User: A tryptophan sits on one helix of my target site, in a DUF1048 domain-containing protein from Streptomycetaceae. I have an 85-residue helical minibinder for it.

Target: MSIQDIIEGKKQWRAHVARIKVLPPDYQIVYKEMQRYLFKVGPISLSDGSLLPGIVDFFEEGVAAGKGVLELIGTDVAAFCDDLVKDSPTYADVYQASISAEPGANEK

Starting binder: LEEIIKALLKMLANEPKNEDNIYSIMYISNRIFGKMLQQVIEEAEKSGISSKQARKEIIKILKALLKLQKILQDMLDELEEEDDQ

Modelled complex:
């Protein structure tokens, strides 16, 4: 893990933001809310690099189909996000499980 | 690990304080720390390190990530005072 990984991540992020900026305004507003929510939740699926770009892929399909963003995902943005990540533990979940396995919770 | 955190904080200090730059650091940290976690898990599964050692490394990595994410989240909350509902 190195400075090169940071540089590559920054490049990937810039490309990601550019995709969002060309979406219709309503899609951009909802994406921003989803992004904020997902980073607060902290699902470990954020780390594989496909979660956020996958949302944009789905949004692009909705735009191509002539749909409004709420027609595409519904009015409860948090519920949509919860379903997206329902099979992913959060970083906090894994941390808590790891510290619960310390001597106080498990002899080893 | 500290080397990576130091580099990310230096990036944060050298760039304008706005939501996009803060999210870029959040994204990058998730990617890098996620790779570190995966490597520890894979080495433990291949019997390269003991499960006790793997747990200690996982705790260290996660603690650092969660602490960094909280700092960044607090900065976002200050910028978006009335983000609400």
């Amino acid at each position: 893990m190195s400075i090169q990984d940071i540089i590559e991540g920054k490049k990937q992020w810039r490309a990601h933001v550019a995709r969002i900026k060309v979406l219709p305004p309503d899609y951009q507003i909802v994406y921003k809310e989803m992004q904020r929510y997902l980073f607060k939740v902290g699902p470990i699926s954020l780390s594989d690099g496909s979660l956020l770009p996958g949302i944009v892929d789905f949004f692009e399909e909705g735009v191509a189909a002539g749909k409004g963003v709420l027609e595409l995902i519904g009015t409860d943005v948090a519920a949509f996000c919860d379903d997206l990540v329902k099979d992913s533990p959060t970083y906090a979940d894994v941390y808590q499980a790891s510290i619960s396995a310390e001597p106080g919770a498990n002899e080893k | 690990l500290e080397e990576i955190i130091k580099a990310l904080l230096k990036m944060l200090a050298n760039e304008p304080k706005n939501e996009d730059n803060i999210y870029s650091i959040m994204y990058i940290s998730n990617r890098i720390f996620g790779k570190m976690l995966q490597q520890v898990i894979e080495e433990a599964e291949k019997s390269g390190i003991s499960s006790k050692q793997a747990r200690k490394e996982i705790i260290k990595i996660l603690k650092a990530l969660l602490k960094l994410q909280k700092i960044l989240q607090d900065m976002l909350d200050e910028l978006e005072e009335e983000d609400d509902q």

Expert: That is target Trp13, which meets binder helix 2, while helix 3 lies along target Tyr91 and Tyr95. The structures here are models, so every effect on binding is a prediction, not a measurement. Each mutant is compared with the template, the best design so far.

User: Binder Leu62 rests against target Tyr91, Val94 and Tyr95, and binder Lys63 against Tyr95. What do L62S and K63R do?

Expert: Computed binding holds level, so the template stays. Both new residues touch target Tyr95, but binder positions 62 and 30 lose target Tyr91. The contacts don't explain why that is tolerated.

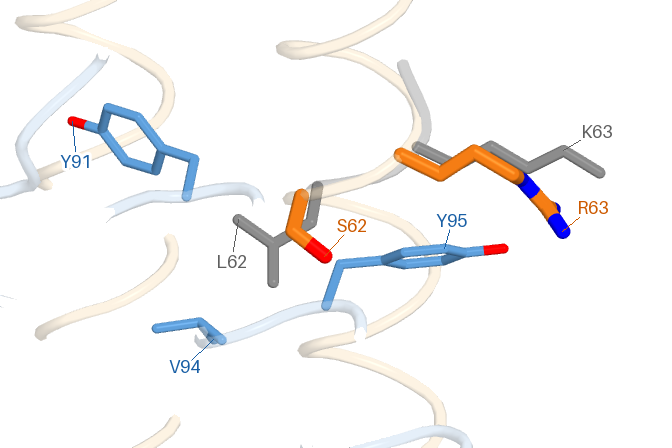
L62S and K63R beside target Tyr91, Val94 and Tyr95, with old side chains gray, new ones orange and target residues blue. Only one of the repeated predictions is pictured each time, with dashes for its possible hydrogen bonds; a bond that most other predictions lack is treated as absent in the text.

User: And R31Y with D77N? Binder Arg31 meets target Gly49, and binder Asp77 grazes target Lys40.

Expert: The predicted effect is neutral. The tyrosine lies against target Glu8, Gly9 and Gln12, the asparagine has no lasting contact, and binder Asp20 loses its hydrogen bond to target Trp13. Gains and losses may cancel.

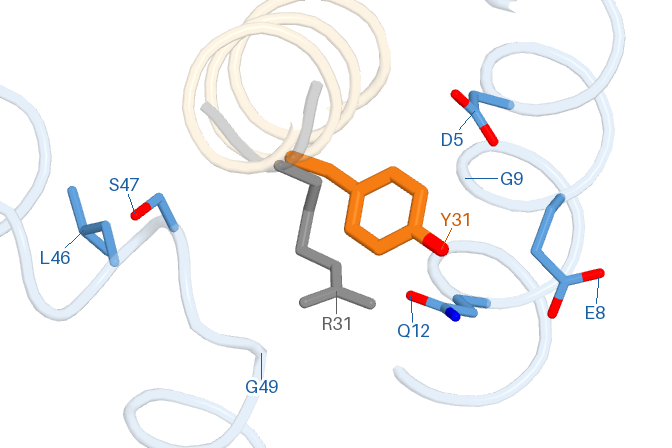
R31Y with target Glu8, Gly9, Gln12 and Gly49.

User: Binder Glu15 and Glu19 form salt bridges with target Lys10 and Lys32, respectively. What about E15Q and E19S?

Expert: The calculation has no real preference. Both bridges go, and the glutamine only brushes target Lys10. Such charge pairs may add little because water competes for them.

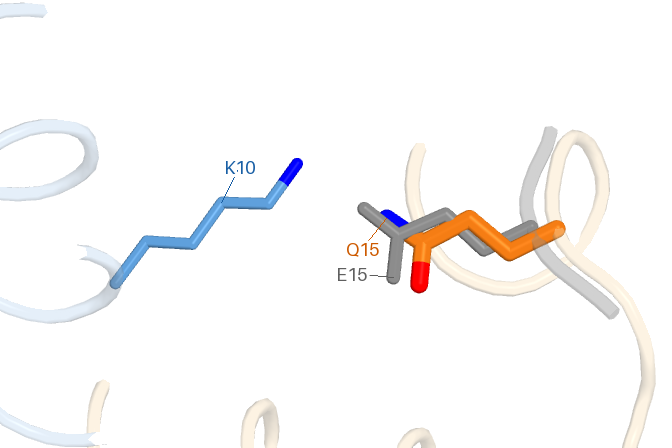
E15Q beside target Lys10.

User: How about L37T and I59Q? Binder Leu37 touches target Tyr91, and binder Ile59 touches target Ser98 and Ile99.

Expert: Computed binding is about the same. The glutamine hydrogen-bonds to target Glu102 and the Ser98 backbone, perhaps offsetting lost packing against target Ile99 and Tyr91.

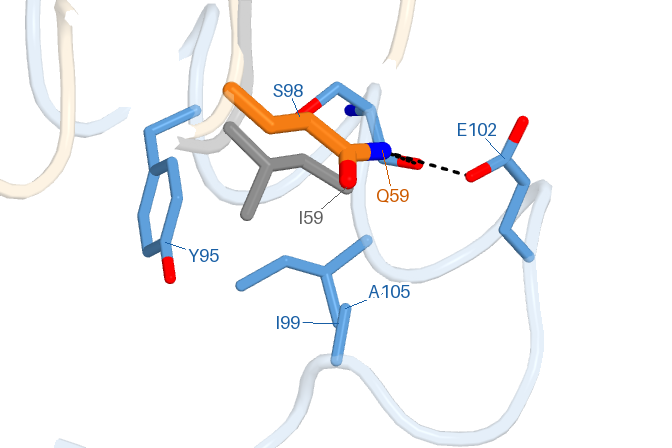
I59Q with target Ser98, Ile99 and Glu102.

User: Binder Ala7 skims target Ile3 and Ile6, while binder Tyr27 covers target Gly9 and Trp13 and hydrogen-bonds to Gln12. What comes of A7L and Y27Q?

Expert: Computed binding goes up, and this mutant becomes the template. The leucine settles against target Ile6. The glutamine fits against target Trp13 and Phe39 and hydrogen-bonds to the Leu46 backbone, while binder Ser24 gains a bond to target Lys10. Fuller hydrophobic contact and a well-placed amide could both contribute.

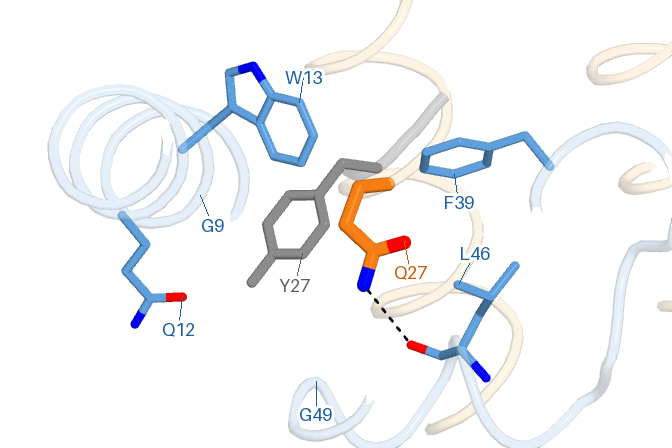
Y27Q among target Gln12, Trp13, Phe39 and Leu46.

User: Binder Leu8 contacts target Ile6, and binder Glu19 now just reaches target Arg36. What about L8I and E19A?

Expert: The predicted effect is negative. Neither new residue holds a target contact, and binder Asp20 loses its backbone hydrogen bond to target Trp13. Isoleucine branches closer to the backbone than leucine and may lack the reach, though the swaps aren't separated.

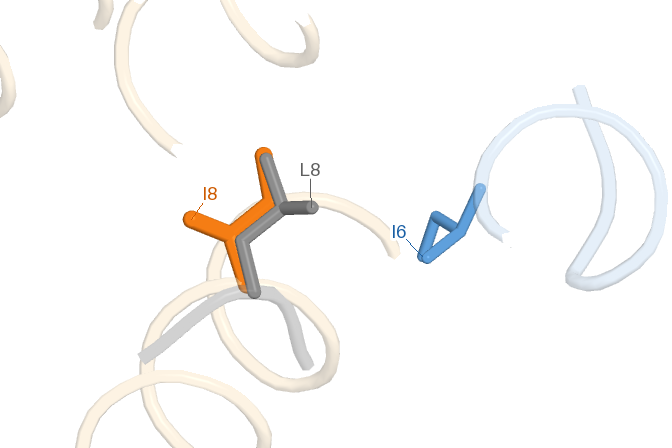
L8I beside target Ile6.

User: Take N30A, R31E and I32M. Binder Asn30 hydrogen-bonds to target Ser47 and Tyr91. Binder Arg31 bonds to target Gln12 and Ser47 and lies along Asp48 and Gly49, and binder Ile32 touches target Met1.

Expert: This trio is favored by the calculation and joins the template. The alanine keeps the backbone bond to target Ser47, the glutamate keeps only target Gly49, and the methionine spans target Met1 and Ile6. Added nonpolar contact may outweigh the lost hydrogen bonds, but no single swap can take the credit.

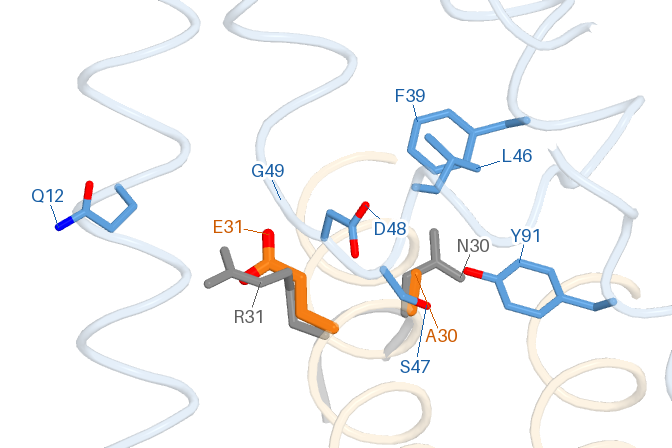
R31E and N30A with target Gln12, Ser47, Gly49 and Tyr91.

User: What of I25P, I58T and I59A? Binder Ile25 meets target Lys10, binder Ile58 grazes target Ser98, and binder Ile59 sits against target Tyr95, Ser98 and Ile99.

Expert: Computed binding goes down sharply, and the binder can no longer be placed reliably. Proline probably disrupts helix 2, while the other swaps strip hydrophobic bulk from helix 3.

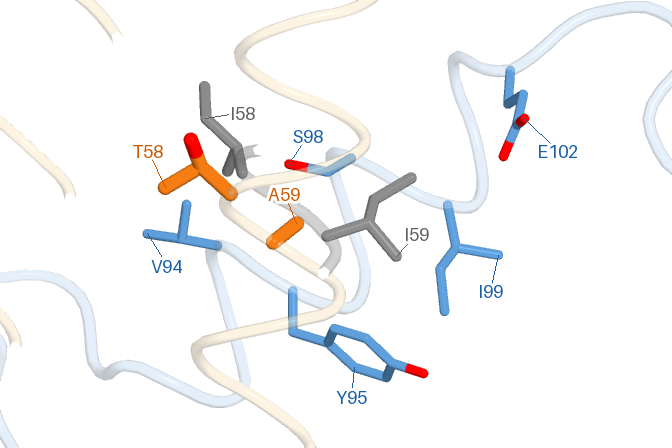
I59A and I58T overlaid on the template's pose, near target Tyr95, Ser98 and Ile99.

User: Binder Ser24 hydrogen-bonds to target Lys10 and touches Trp13, and binder Leu65 contacts target Tyr91. What do S24G and L65F do?

Expert: They leave computed binding much as it is. The glycine only skims target Trp13, and the phenylalanine keeps target Tyr91. A new salt bridge from binder Asp20 to target Lys21 may help make up for the serine's contacts.

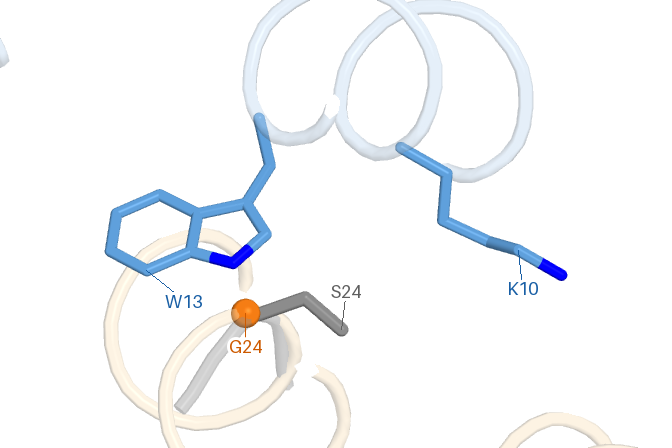
S24G with target Lys10 and Trp13.

User: And N21D, K56Q and Q73H? Binder Asn21 brushes target Lys10, binder Lys56 has no stable partner, and binder Gln73 leans on target Lys40.

Expert: The mutant is disfavored by the calculation. Yet the aspartate forms a salt bridge with target Lys10, and the histidine bonds to the backbone of target Phe39. Binder Ser24 loses its packing against that lysine, but the contacts offer no clear explanation.

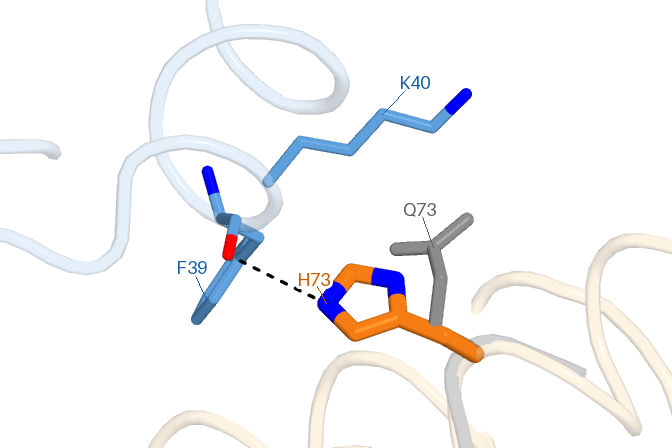
Q73H beside target Phe39 and Lys40.

User: Binder Ile4 touches target Met1, while the binder's own Ser47, in a loop, holds no target contact. What about I4A and S47K?

Expert: Computed binding goes down. The alanine still reaches target Met1 and the lysine finds no partner, while binder Arg55 loses target Glu102. The cost might lie in the binder's own packing or loop shape.

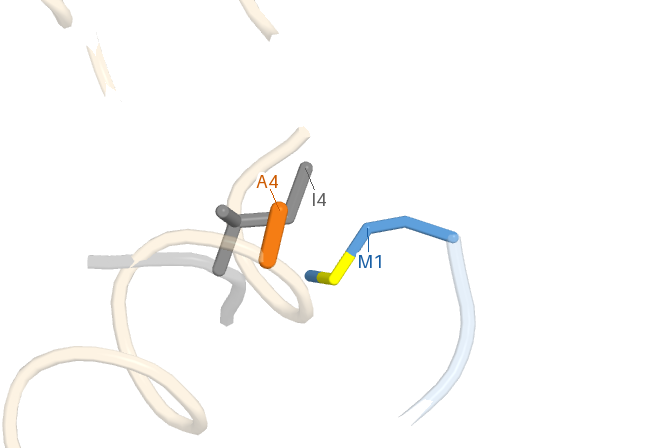
I4A beside target Met1.

User: How do I25N, I28L and E31I fare? Binder Ile25 contacts target Lys10, binder Ile28 target Gly9 and Lys10, and binder Glu31 target Gly49.

Expert: There is little predicted change. The asparagine hydrogen-bonds to target Lys10, the leucine shifts to target Ile6 as binder Leu8 leaves it, and the isoleucine retains target Gly49. This looks like an even trade.

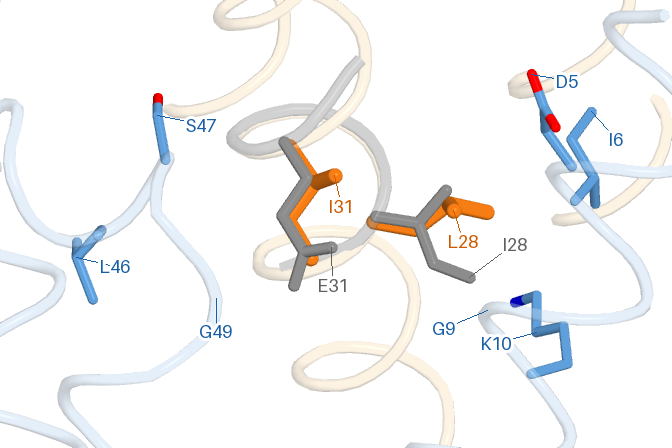
I28L and E31I with target Ile6, Gly9, Lys10 and Gly49.

User: Binder Glu15 pairs with target Lys10, and binder Leu62 contacts target Tyr91, Val94 and Tyr95. What happens with E15Y and L62T?

Expert: Their predicted effect is negative. Tyrosine packing replaces the salt bridge, and the threonine misses target Tyr91. Since serine at 62 is tolerated in an earlier mutant, size alone seems insufficient as a reason; threonine's branching may suit this helix poorly.

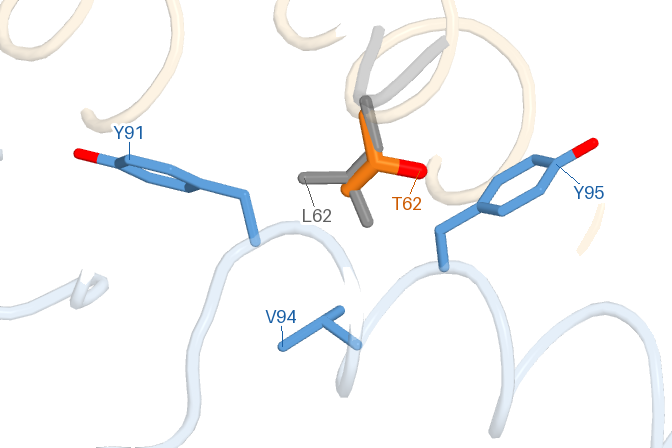
L62T among target Tyr91, Val94 and Tyr95.

User: Consider Y23W, A30K and M36K. Binder Tyr23 lies against target Trp13, Gln35 and Phe39, binder Ala30 bonds through its backbone to target Ser47, and binder Met36 touches target Met1.

Expert: These are strongly disfavored by the calculation. The tryptophan adds target Arg36 and binder Lys30 adds target Leu46 and Tyr91, while binder Lys36 loses target Met1. A charge among hydrophobic residues, or an oversized ring, may cost more than the added contacts return.

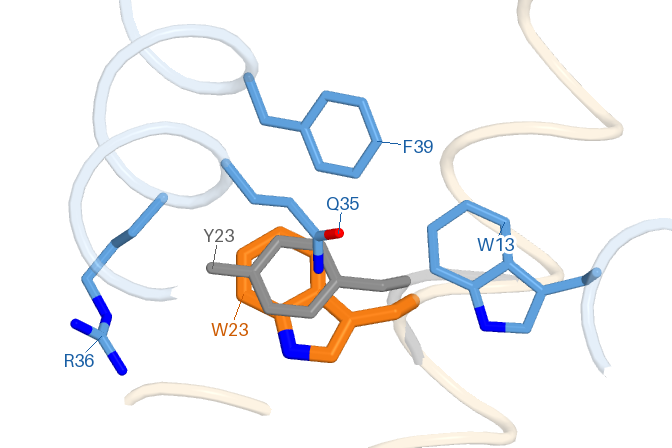
Y23W with target Trp13, Gln35, Arg36 and Phe39.

User: What about E31R and E57Q? Binder Glu31 touches target Gly49, and binder Glu57 has no regular target partner.

Expert: Computed binding hardly moves. The arginine regains target Ser47 and Asp48, while the glutamine makes no consistent contact. Binder position 31 appears to accept quite different side chains.

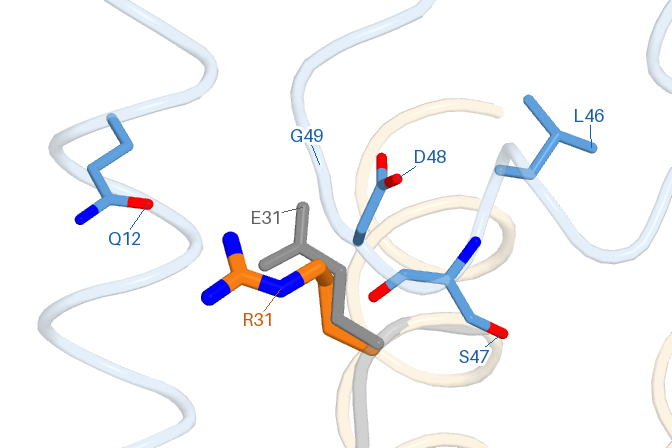
E31R beside target Ser47, Asp48 and Gly49.

User: Binder Leu12 has no lasting target contact, and binder Ser24 engages target Lys10 and Trp13. What do L12A and S24G give?

Expert: The predicted effect is positive, and both swaps enter the template. The alanine stays off the target and the glycine grazes target Trp13. Binder Asp20 pairs with target Lys21 and binder Tyr23 reaches target Arg36, while binder Glu15 loses its bridge. Both gains also appear in the neutral S24G and L65F mutant, so they can't be the whole explanation. Smaller side chains may let the helices settle differently.

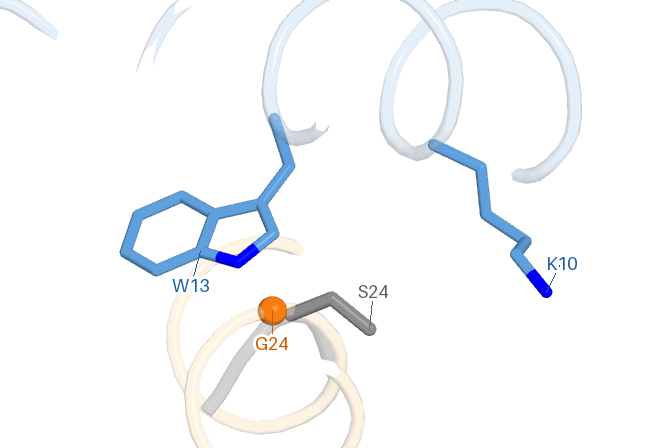
S24G beside target Lys10 and Trp13.

User: Binder Ile4 now only brushes target Ser2, and binder Met36 holds no target contact. How about I4A with M36F?

Expert: Computed binding goes down steeply. Neither new residue engages the target, and the contacts don't account for the drop. Both mutants containing I4A are disfavored, hinting that the isoleucine supports the binder's fold, although it is never changed alone.

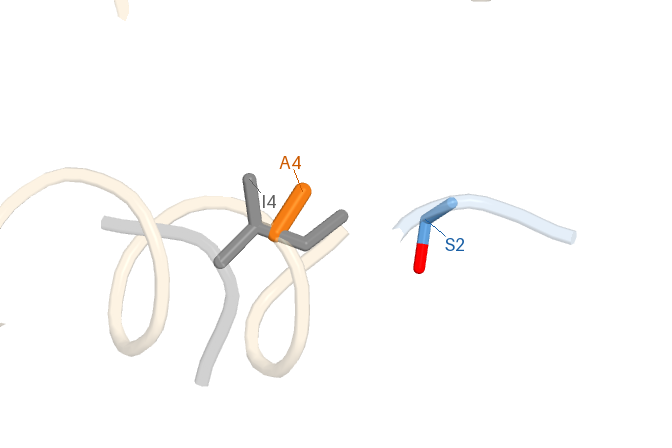
I4A near target Ser2.

User: And L62T with Q69M? Binder Leu62 still meets target Tyr91, Val94 and Tyr95, and binder Gln69 skims target Phe39.

Expert: The pair is disfavored by the calculation. The methionine rests against target Phe39, but the threonine again misses target Tyr91, and binder Gln73 loses target Lys40. A repeated setback with L62T suggests, without proving, that threonine fits poorly.

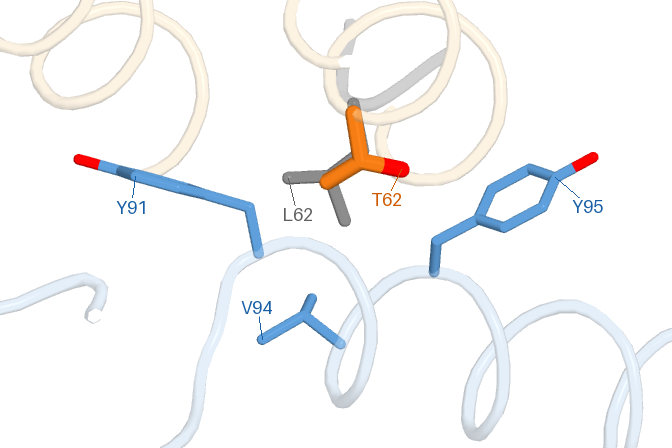
L62T with target Tyr91, Val94 and Tyr95.

User: Which design comes out best overall?

Expert: The template carrying A7L, L12A, S24G, Y27Q, N30A, R31E and I32M. Its computed binding is far above the start's, and its interface is modeled with confidence.

Final binder: LEEIIKLLLKMAANEPKNEDNIYGIMQISAEMFGKMLQQVIEEAEKSGISSKQARKEIIKILKALLKLQKILQDMLDELEEEDDQ

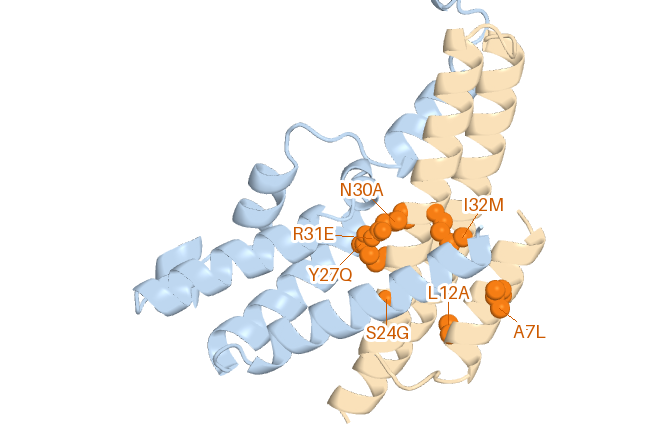
The final complex, with the target pale blue, the binder pale orange and side chains that differ from the start as orange spheres.

User: What does this target want from a binder?

Expert: The predictions favor hydrophobic side chains around target Ile6, supplied by binder Leu7, Leu8, Met11, Ile28 and Met32. At target Trp13 and Phe39, they favor binder Tyr23 alongside Gln27, whose amide reaches the backbone of target Leu46. Small residues suit binder positions 12, 24 and 30, and binder Asp20 and Glu80 offer acids to target Lys21 and Arg36. On helix 3, aliphatic Ile59, Leu62, Leu65 and Leu66 cover the target from Tyr91 to Ile99. Binder position 31 is permissive.

The calculation disfavors mutants with alanine at binder position 4, isoleucine at 8, proline at 25, lysine at 30 or threonine at 62, and both that replace binder Met36. Each of those swaps comes with others, so the individual blame remains an inference.